Recognition of a Xanthomonas colicin immunity domain-containing protein by an antibody Fv

The starting design was an antibody Fv set against the helices and adjoining loops of a colicin immunity domain-containing protein from Xanthomonas. All structures and binding effects described here were computed, not measured. Residues are numbered sequentially along each chain.

Target: MKNRLGTYIDLLSGFVNGNVGALDFQKAYLEKFKKETARLDESIYNLLDAFFGDVDAYTDDQELLRENPSYYLDEKALRARASQVMSDLWNRRSARG

Starting design: VH: EVQLVQSGAEVKKPGASVKVSCKASGYTFTYHQMHWVRQAPGQGLEWMGRISLFRGNTNYAQKFQGRVTMTRDTSISTAYMELSRLRSDDTAVYYCARRNLGYWGQGTLVTVSS VL: QSVLTQPPSVSEAPRQRVTISCSGSSSNIGSKLVHWYQQLPGKAPKLLIYYNNFRPAGVSDRFSGSKSGTSASLAISGLQSEDEADYYCAAIDSSTYDWVFGGGTKLTVL

Predicted starting complex, target first:
């Protein structure tokens, strides 16, 4: 029943809504995308792949955030980005309809 | 520590090609998209394209379609941008930039003159 | 021709406040996150503000970003001579997913 895109939206929603913590979300998203074998639409793949880099850049280590501020994301930045990704995925679903 | 180190400056004649390298360290190379951005002397920033390092697929700005090729060698964590059929107005500093353009290489000056 | 429109230059006295505007459309600023870059003479651009209004650690709180509709602004308070630089706004285009930049704004501190 639930399509491939819907499973990504559900995962993002859980984090954005606060139901899933940032570290648990990070682990789940990285593992989900690493296992992705479907031939997704190119624009959707590029979005998920770009977000994979954002998720990988998340850290709660304050020293890393201080030392490499242009590389790492804190939780607020990750959540803001995740919200944008949800909107982009939703808009691409709607534009096809 | 995260670093993006680019190859050195180049001088080329019109009609030639140039290939600029960008070696990454301090992060998992294939997890992040690499972008290329150029800046002509006294001009603004111009996005050229990106490469998704997982699968190696690319997206180029329309202006460069047919002249630019972006590749990578994952064994040495290095991305490449090649621009062919060079013209004098391709004289610019060429930058690699990681992911959301949050981190940039030092730039590579390419001068195209006869 | 930059996709995003910025004033070519702005100037203001030390310790004063300046804003740099960035005007786009619904296909970029209106639907996507805005970033700002500072470029000192002879240097690569440096991320200054990302995701509309976030500051990387180490960037002074004298810098702030905002976005309304299809426009964004960078504000710099307490101007100092080391703030003299070129400033660029950037966003993704929602249809192509290309990055698009403003033309840049040269800030002079008089």

The heavy-chain loops lay along target residues Y45 to D56, while heavy-chain V2, Y27, H32 and R98 gathered around target Y71 in a loop. The light chain reached target P69 and L73 and covered the helical face from K76 to D88.

Round 1 tested heavy-chain L101→P, and the prediction, in brief, was much worse. This CDR-H3 leucine had made no steady target contact, and the proline variant could not be placed reliably, so contacts did not explain the loss.

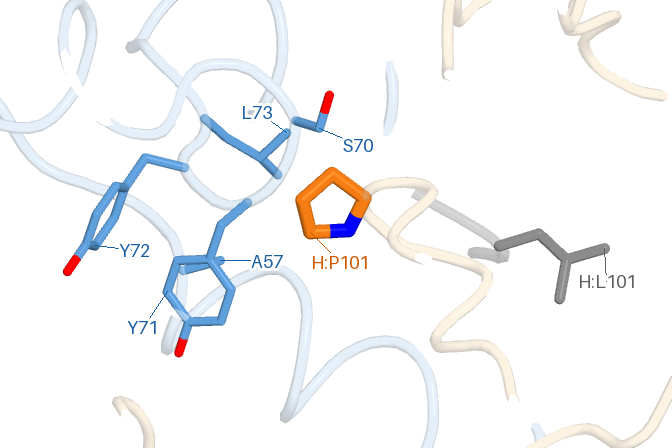
Heavy-chain L101→P laid onto the parent's pose near target S70, Y71 and L73, with the old side chain gray, the new one orange and target residues blue. In every panel, a dashed line is a polar contact in that particular model; the description keeps to bonds found in a majority of the models.

In round 2, light-chain Y97→D seemed to help predicted binding greatly. The CDR-L3 tyrosine had only grazed target L47, D88 and R92, whereas aspartate formed a salt bridge with R92, which also came near light-chain K32. Either the new charge pair or the removal of a poorly seated ring could have helped. This variant became the parent.

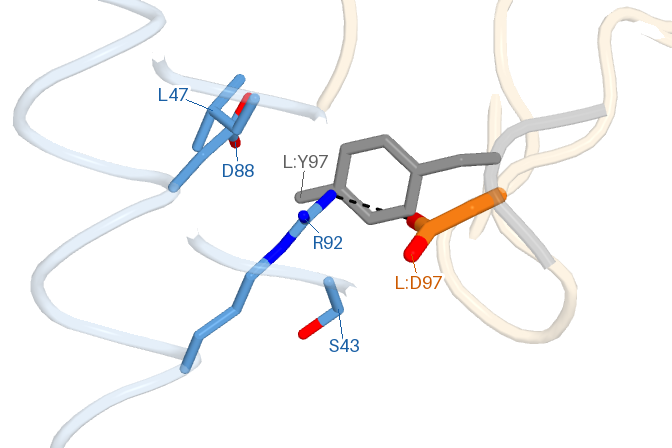
Light-chain Y97→D with target L47, D88 and R92.

The heavy-chain S52→N/light-chain Y50→R variant of round 3 showed much poorer predicted binding. Asparagine kept serine's hydrogen bond to target D49 but not the one to N46. Arginine stayed against target L73 and bonded to the S70 and Y72 backbone, but lost tyrosine's packing with A77. Heavy-chain F54 also left target F33 and F52. Neither mutation could be blamed separately.

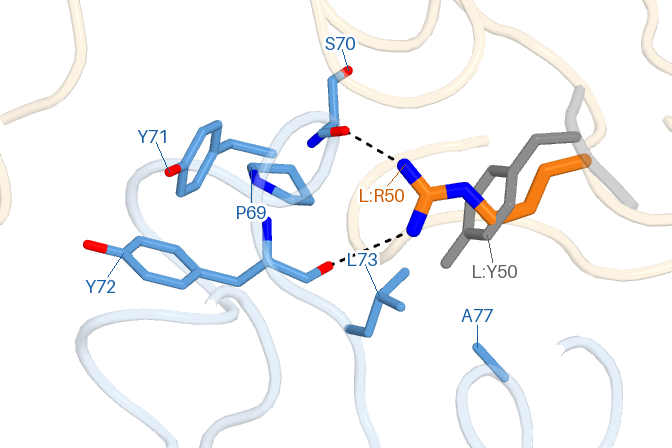
Light-chain Y50→R with target S70, Y72, L73 and A77.

For light-chain Y50→A/Y51→L in round 4, modelled affinity appeared far lower than the parent's. Leucine preserved the contacts with target A77 and R81, but alanine no longer reached L73 and A77. Loss of that nonpolar cover was a plausible cause, although leucine may also have been a poor substitute for a ring.

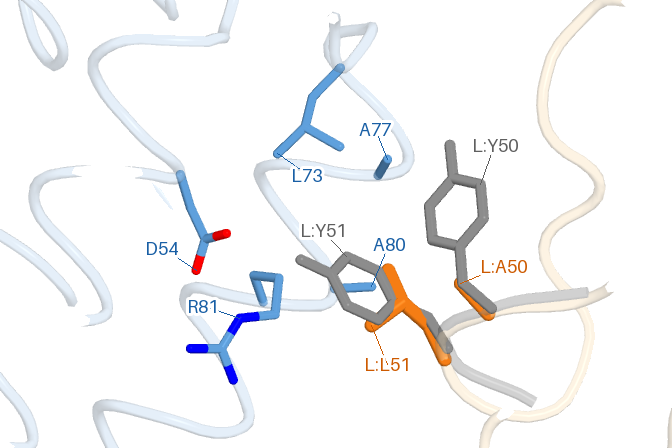
Light-chain Y50→A/Y51→L with target L73, A77 and R81.

Round 5 repeated heavy-chain L101→P, now alongside light-chain D97, and the likely effect was neither stronger nor weaker predicted binding. Unlike leucine, proline rested against target S70, Y71 and L73, and heavy-chain G102 made a backbone hydrogen bond with S70. Heavy-chain R99, however, lost its salt bridge to target D54 and approached the like-charged R81. These changes may have cancelled, and the parent was retained.

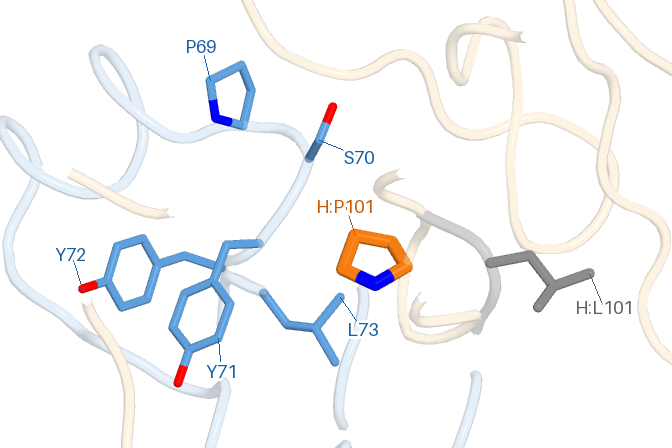
Heavy-chain L101→P near target S70, Y71 and L73, with the parent laid onto the new pose.

With light-chain F54→W in round 6, the binder was predicted to hold the target far less firmly. Phenylalanine had covered target K76, A77 and A80; tryptophan exchanged A80 for D74. Light-chain L33 and Y50 lost contact with target R81 and A77, respectively, suggesting that the larger ring unsettled its neighbours.

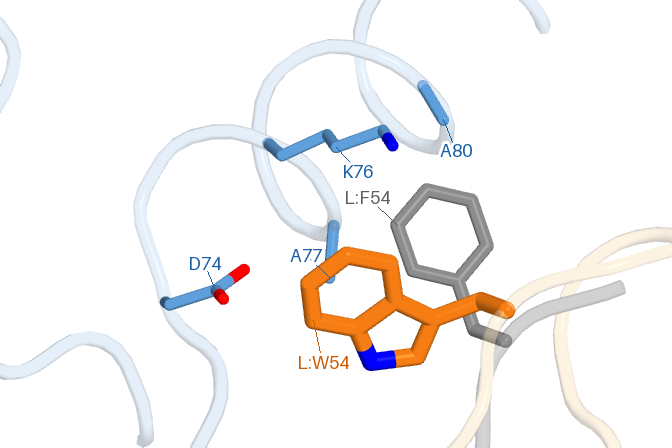
Light-chain F54→W with target D74, K76, A77 and A80.

Round 7 introduced light-chain Y51→W, and the computed result, in a word, was worse. Tryptophan kept target A77 and R81 and added D54 and L73, but light-chain L33 parted from R81. The extra bulk may have cost more in fit than it gained in reach.

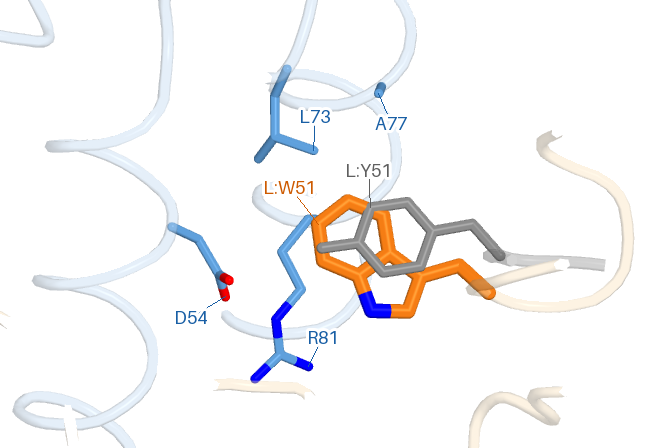
Light-chain Y51→W with target D54, L73, A77 and R81.

In round 8, light-chain Y51→R seemed to hurt predicted binding severely. No dependable structure emerged. Tyrosine had lain against target A77 and R81, so lost ring packing and repulsion between arginines were reasonable inferences.

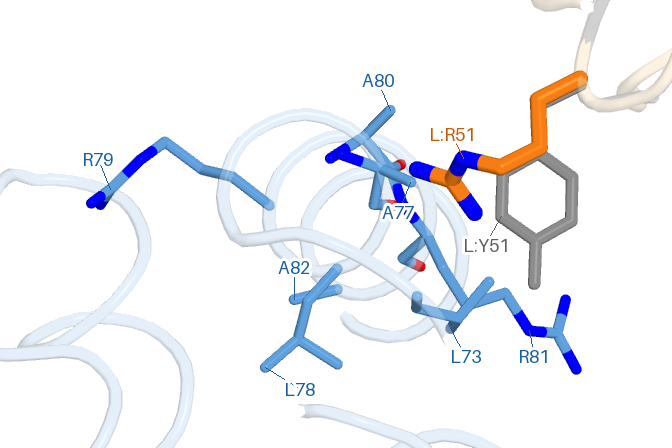
Light-chain Y51→R laid onto the parent's pose near target A77, A80 and R81.

Round 9's heavy-chain R55→D/light-chain K32→Y variant showed far poorer modelled binding, and its position was uncertain. The arginine had hydrogen-bonded to target Y45 and the E36 backbone, and the lysine had paired with target D88. A short acid and a neutral ring probably could not maintain those links, though their separate effects were unknown.

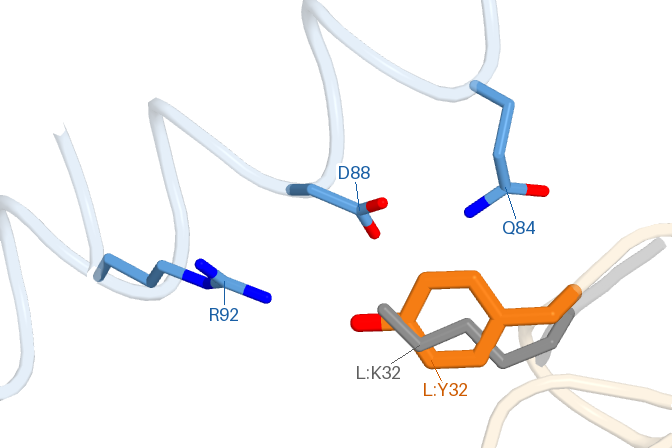
Light-chain K32→Y laid onto the parent's pose near target Q84, D88 and R92.

For heavy-chain R99→K/light-chain P56→F in round 10, computed affinity appeared to fall far below the parent's. Arginine had touched target G53, paired with D54 and bonded to the Y71 backbone; lysine, despite its equal charge, found no lasting partner. Phenylalanine met target S70 where proline had met P69. Either change could have been responsible.

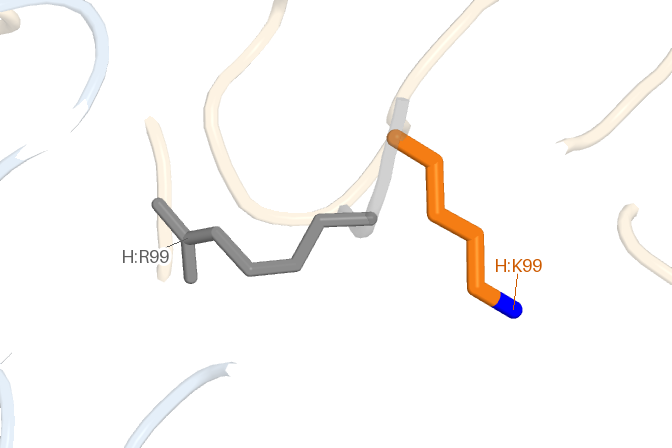
Heavy-chain R99→K with the parent laid onto the new pose and no target residue near enough to draw.

In round 11, heavy-chain R99→N was expected to leave binding about as strong as before. Asparagine replaced arginine's contacts with hydrogen bonds to target D54 and the A50 backbone, and heavy-chain N100 also bonded to D54. Neutral donors apparently could stand in for the salt bridge. The parent stayed unchanged.

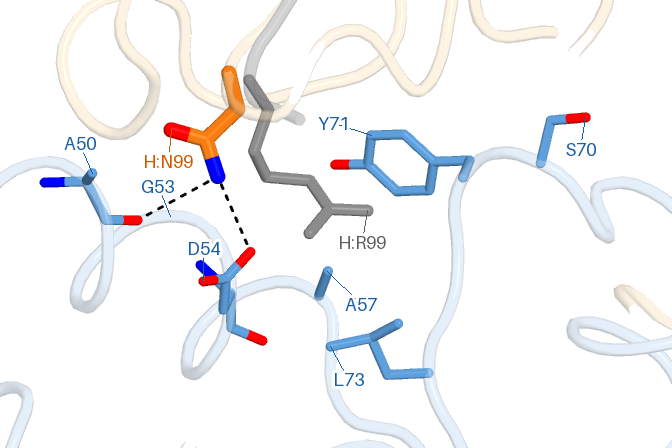
Heavy-chain R99→N with target A50, G53, D54 and Y71.

With light-chain L33→G in round 12, the modelled hold on the target was much less firm. Leucine had nestled against target R81 and Q84, and glycine had no side chain to fill that space. A new hydrogen bond from light-chain Y51 to target R81, accompanied by lost contact with A77, evidently did not compensate.

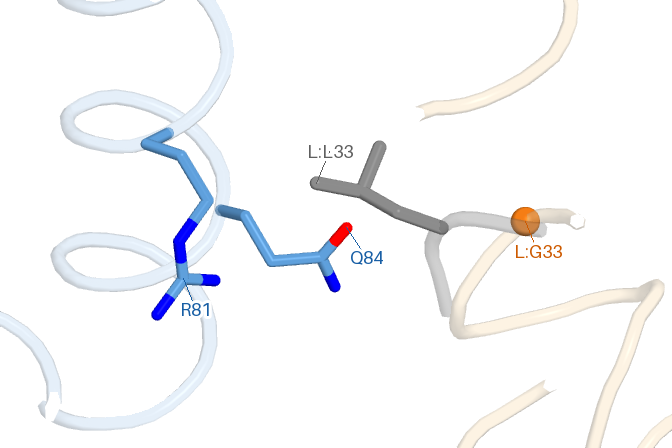
Light-chain L33→G with target R81 and Q84.

Round 13 brought heavy-chain H32→Q, and one word summed up the prediction: better. Glutamine retained histidine's packing with target G53 and Y71 but hydrogen-bonded to Y71 instead of D56. Heavy-chain Y27, F54 and R55 gained contacts with target Y72, K34 and F33, respectively, so the flexible amide may have let nearby loops settle. This variant became the parent.

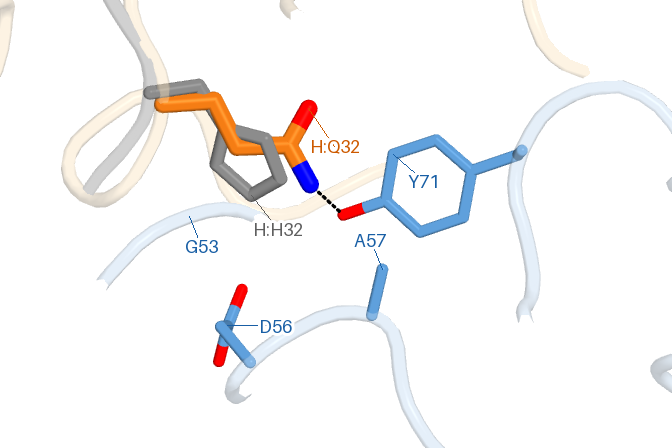
Heavy-chain H32→Q with target G53, D56 and Y71.

In round 14, heavy-chain Q33→E/light-chain L33→D seemed to damage predicted binding badly, leaving no trustworthy pose. Glutamine had hydrogen-bonded to target D49, which glutamate would probably repel, while aspartate removed the nonpolar side chain that had lain against target R81 and Q84. Both may have contributed.

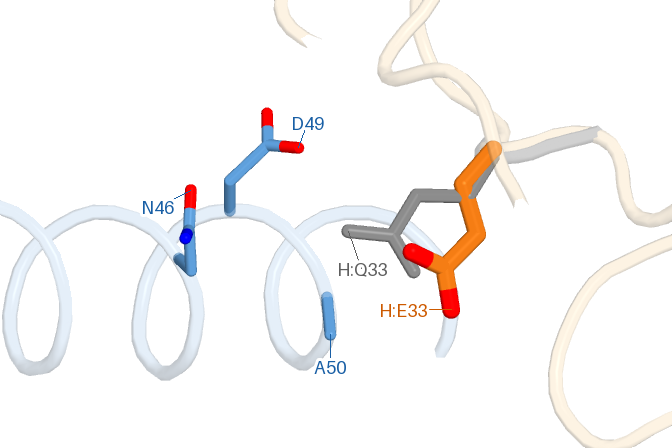
Heavy-chain Q33→E with target N46, D49 and A50.

The heavy-chain L101→P/light-chain K32→Q variant of round 15 showed better predicted binding and became the parent. Proline lay along target S70, Y71, Y72 and L73, where leucine had no steady hold. Glutamine traded lysine's salt bridge with target D88 for a hydrogen bond and removed a positive charge near R92. Proline alone had not helped earlier parents, but those also lacked heavy-chain Q32, so neither new mutation could take sole credit.

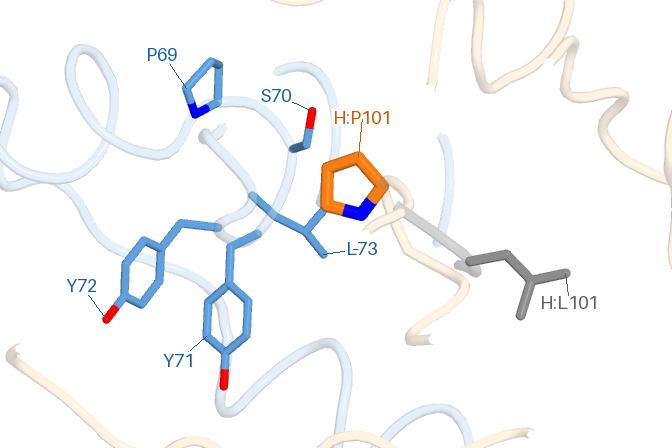
Heavy-chain L101→P near target S70 to L73, with the previous parent laid onto the new pose.

For heavy-chain R99→K/P101→S in round 16, predicted affinity seemed lower than the parent's. Arginine by then merely sat near target R81, and lysine made no stable contact. Serine only brushed target S70, giving up proline's broad contact with the loop. That looked the likelier cause, although it was not tested alone.

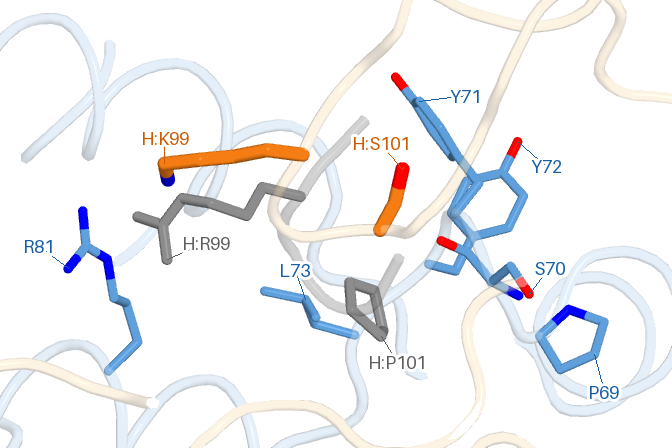
Heavy-chain R99→K/P101→S with target S70 to L73 and R81.

In round 17, the expected effect of light-chain D97→T was neither stronger nor weaker binding, and the parent was kept. Threonine lost the salt bridge and only skimmed target N46 and R92, while the backbone of light-chain S94 bonded to R92. The charge thus appeared dispensable, and the earlier gain here may have owed much to removing tyrosine.

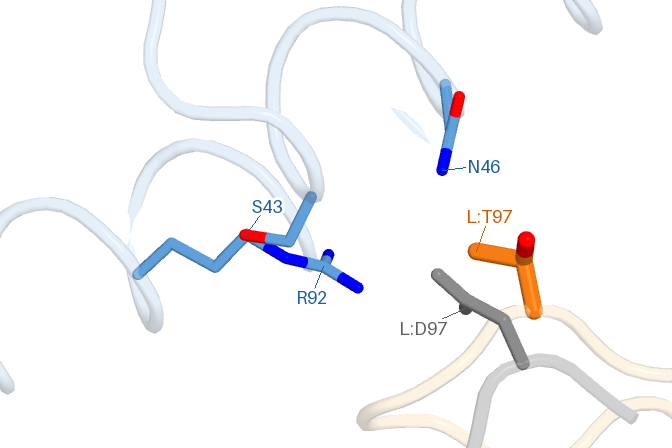
Light-chain D97→T with target S43, N46 and R92.

The best design overall came from round 15 and carried heavy-chain H32→Q/L101→P and light-chain K32→Q/Y97→D. Its interface was modelled with confidence, and its predicted binding was far better than that of the starting design.

Final design: VH: EVQLVQSGAEVKKPGASVKVSCKASGYTFTYQQMHWVRQAPGQGLEWMGRISLFRGNTNYAQKFQGRVTMTRDTSISTAYMELSRLRSDDTAVYYCARRNPGYWGQGTLVTVSS VL: QSVLTQPPSVSEAPRQRVTISCSGSSSNIGSQLVHWYQQLPGKAPKLLIYYNNFRPAGVSDRFSGSKSGTSASLAISGLQSEDEADYYCAAIDSSTDDWVFGGGTKLTVL

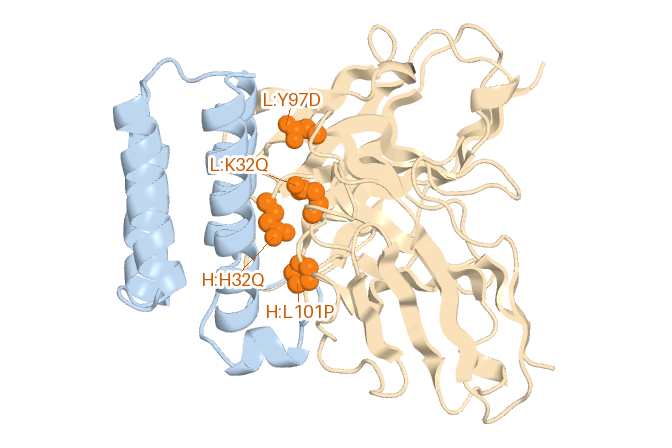
The final complex, with the target pale blue, the binder pale orange and side chains that differ from the start as orange spheres.

On the light chain, the predictions favored aromatic and nonpolar side chains of the original size over target K76 to Q84: L33, Y50, Y51 and F54. Tryptophan at 51 or 54, arginine at 51 and glycine at 33 each lowered predicted binding. Near target D88 and R92, they favored a small polar or acidic residue over tyrosine at light-chain 97 and accommodated glutamine at light-chain 32.

On the heavy chain, they favored glutamine at 32 beside target G53 and, in the right sequence background, proline at 101 against the target's S70 to L73 loop. The best model also retained heavy-chain F54 and R55 over target F33, Y45 and F52, and heavy-chain R98 against target Y71. Neutral hydrogen-bond donors appeared sufficient for target D49 and D54. The patterns to avoid, by inference, were added bulk or lost packing along the helix under the light chain, and new like charges facing target D49 or R81.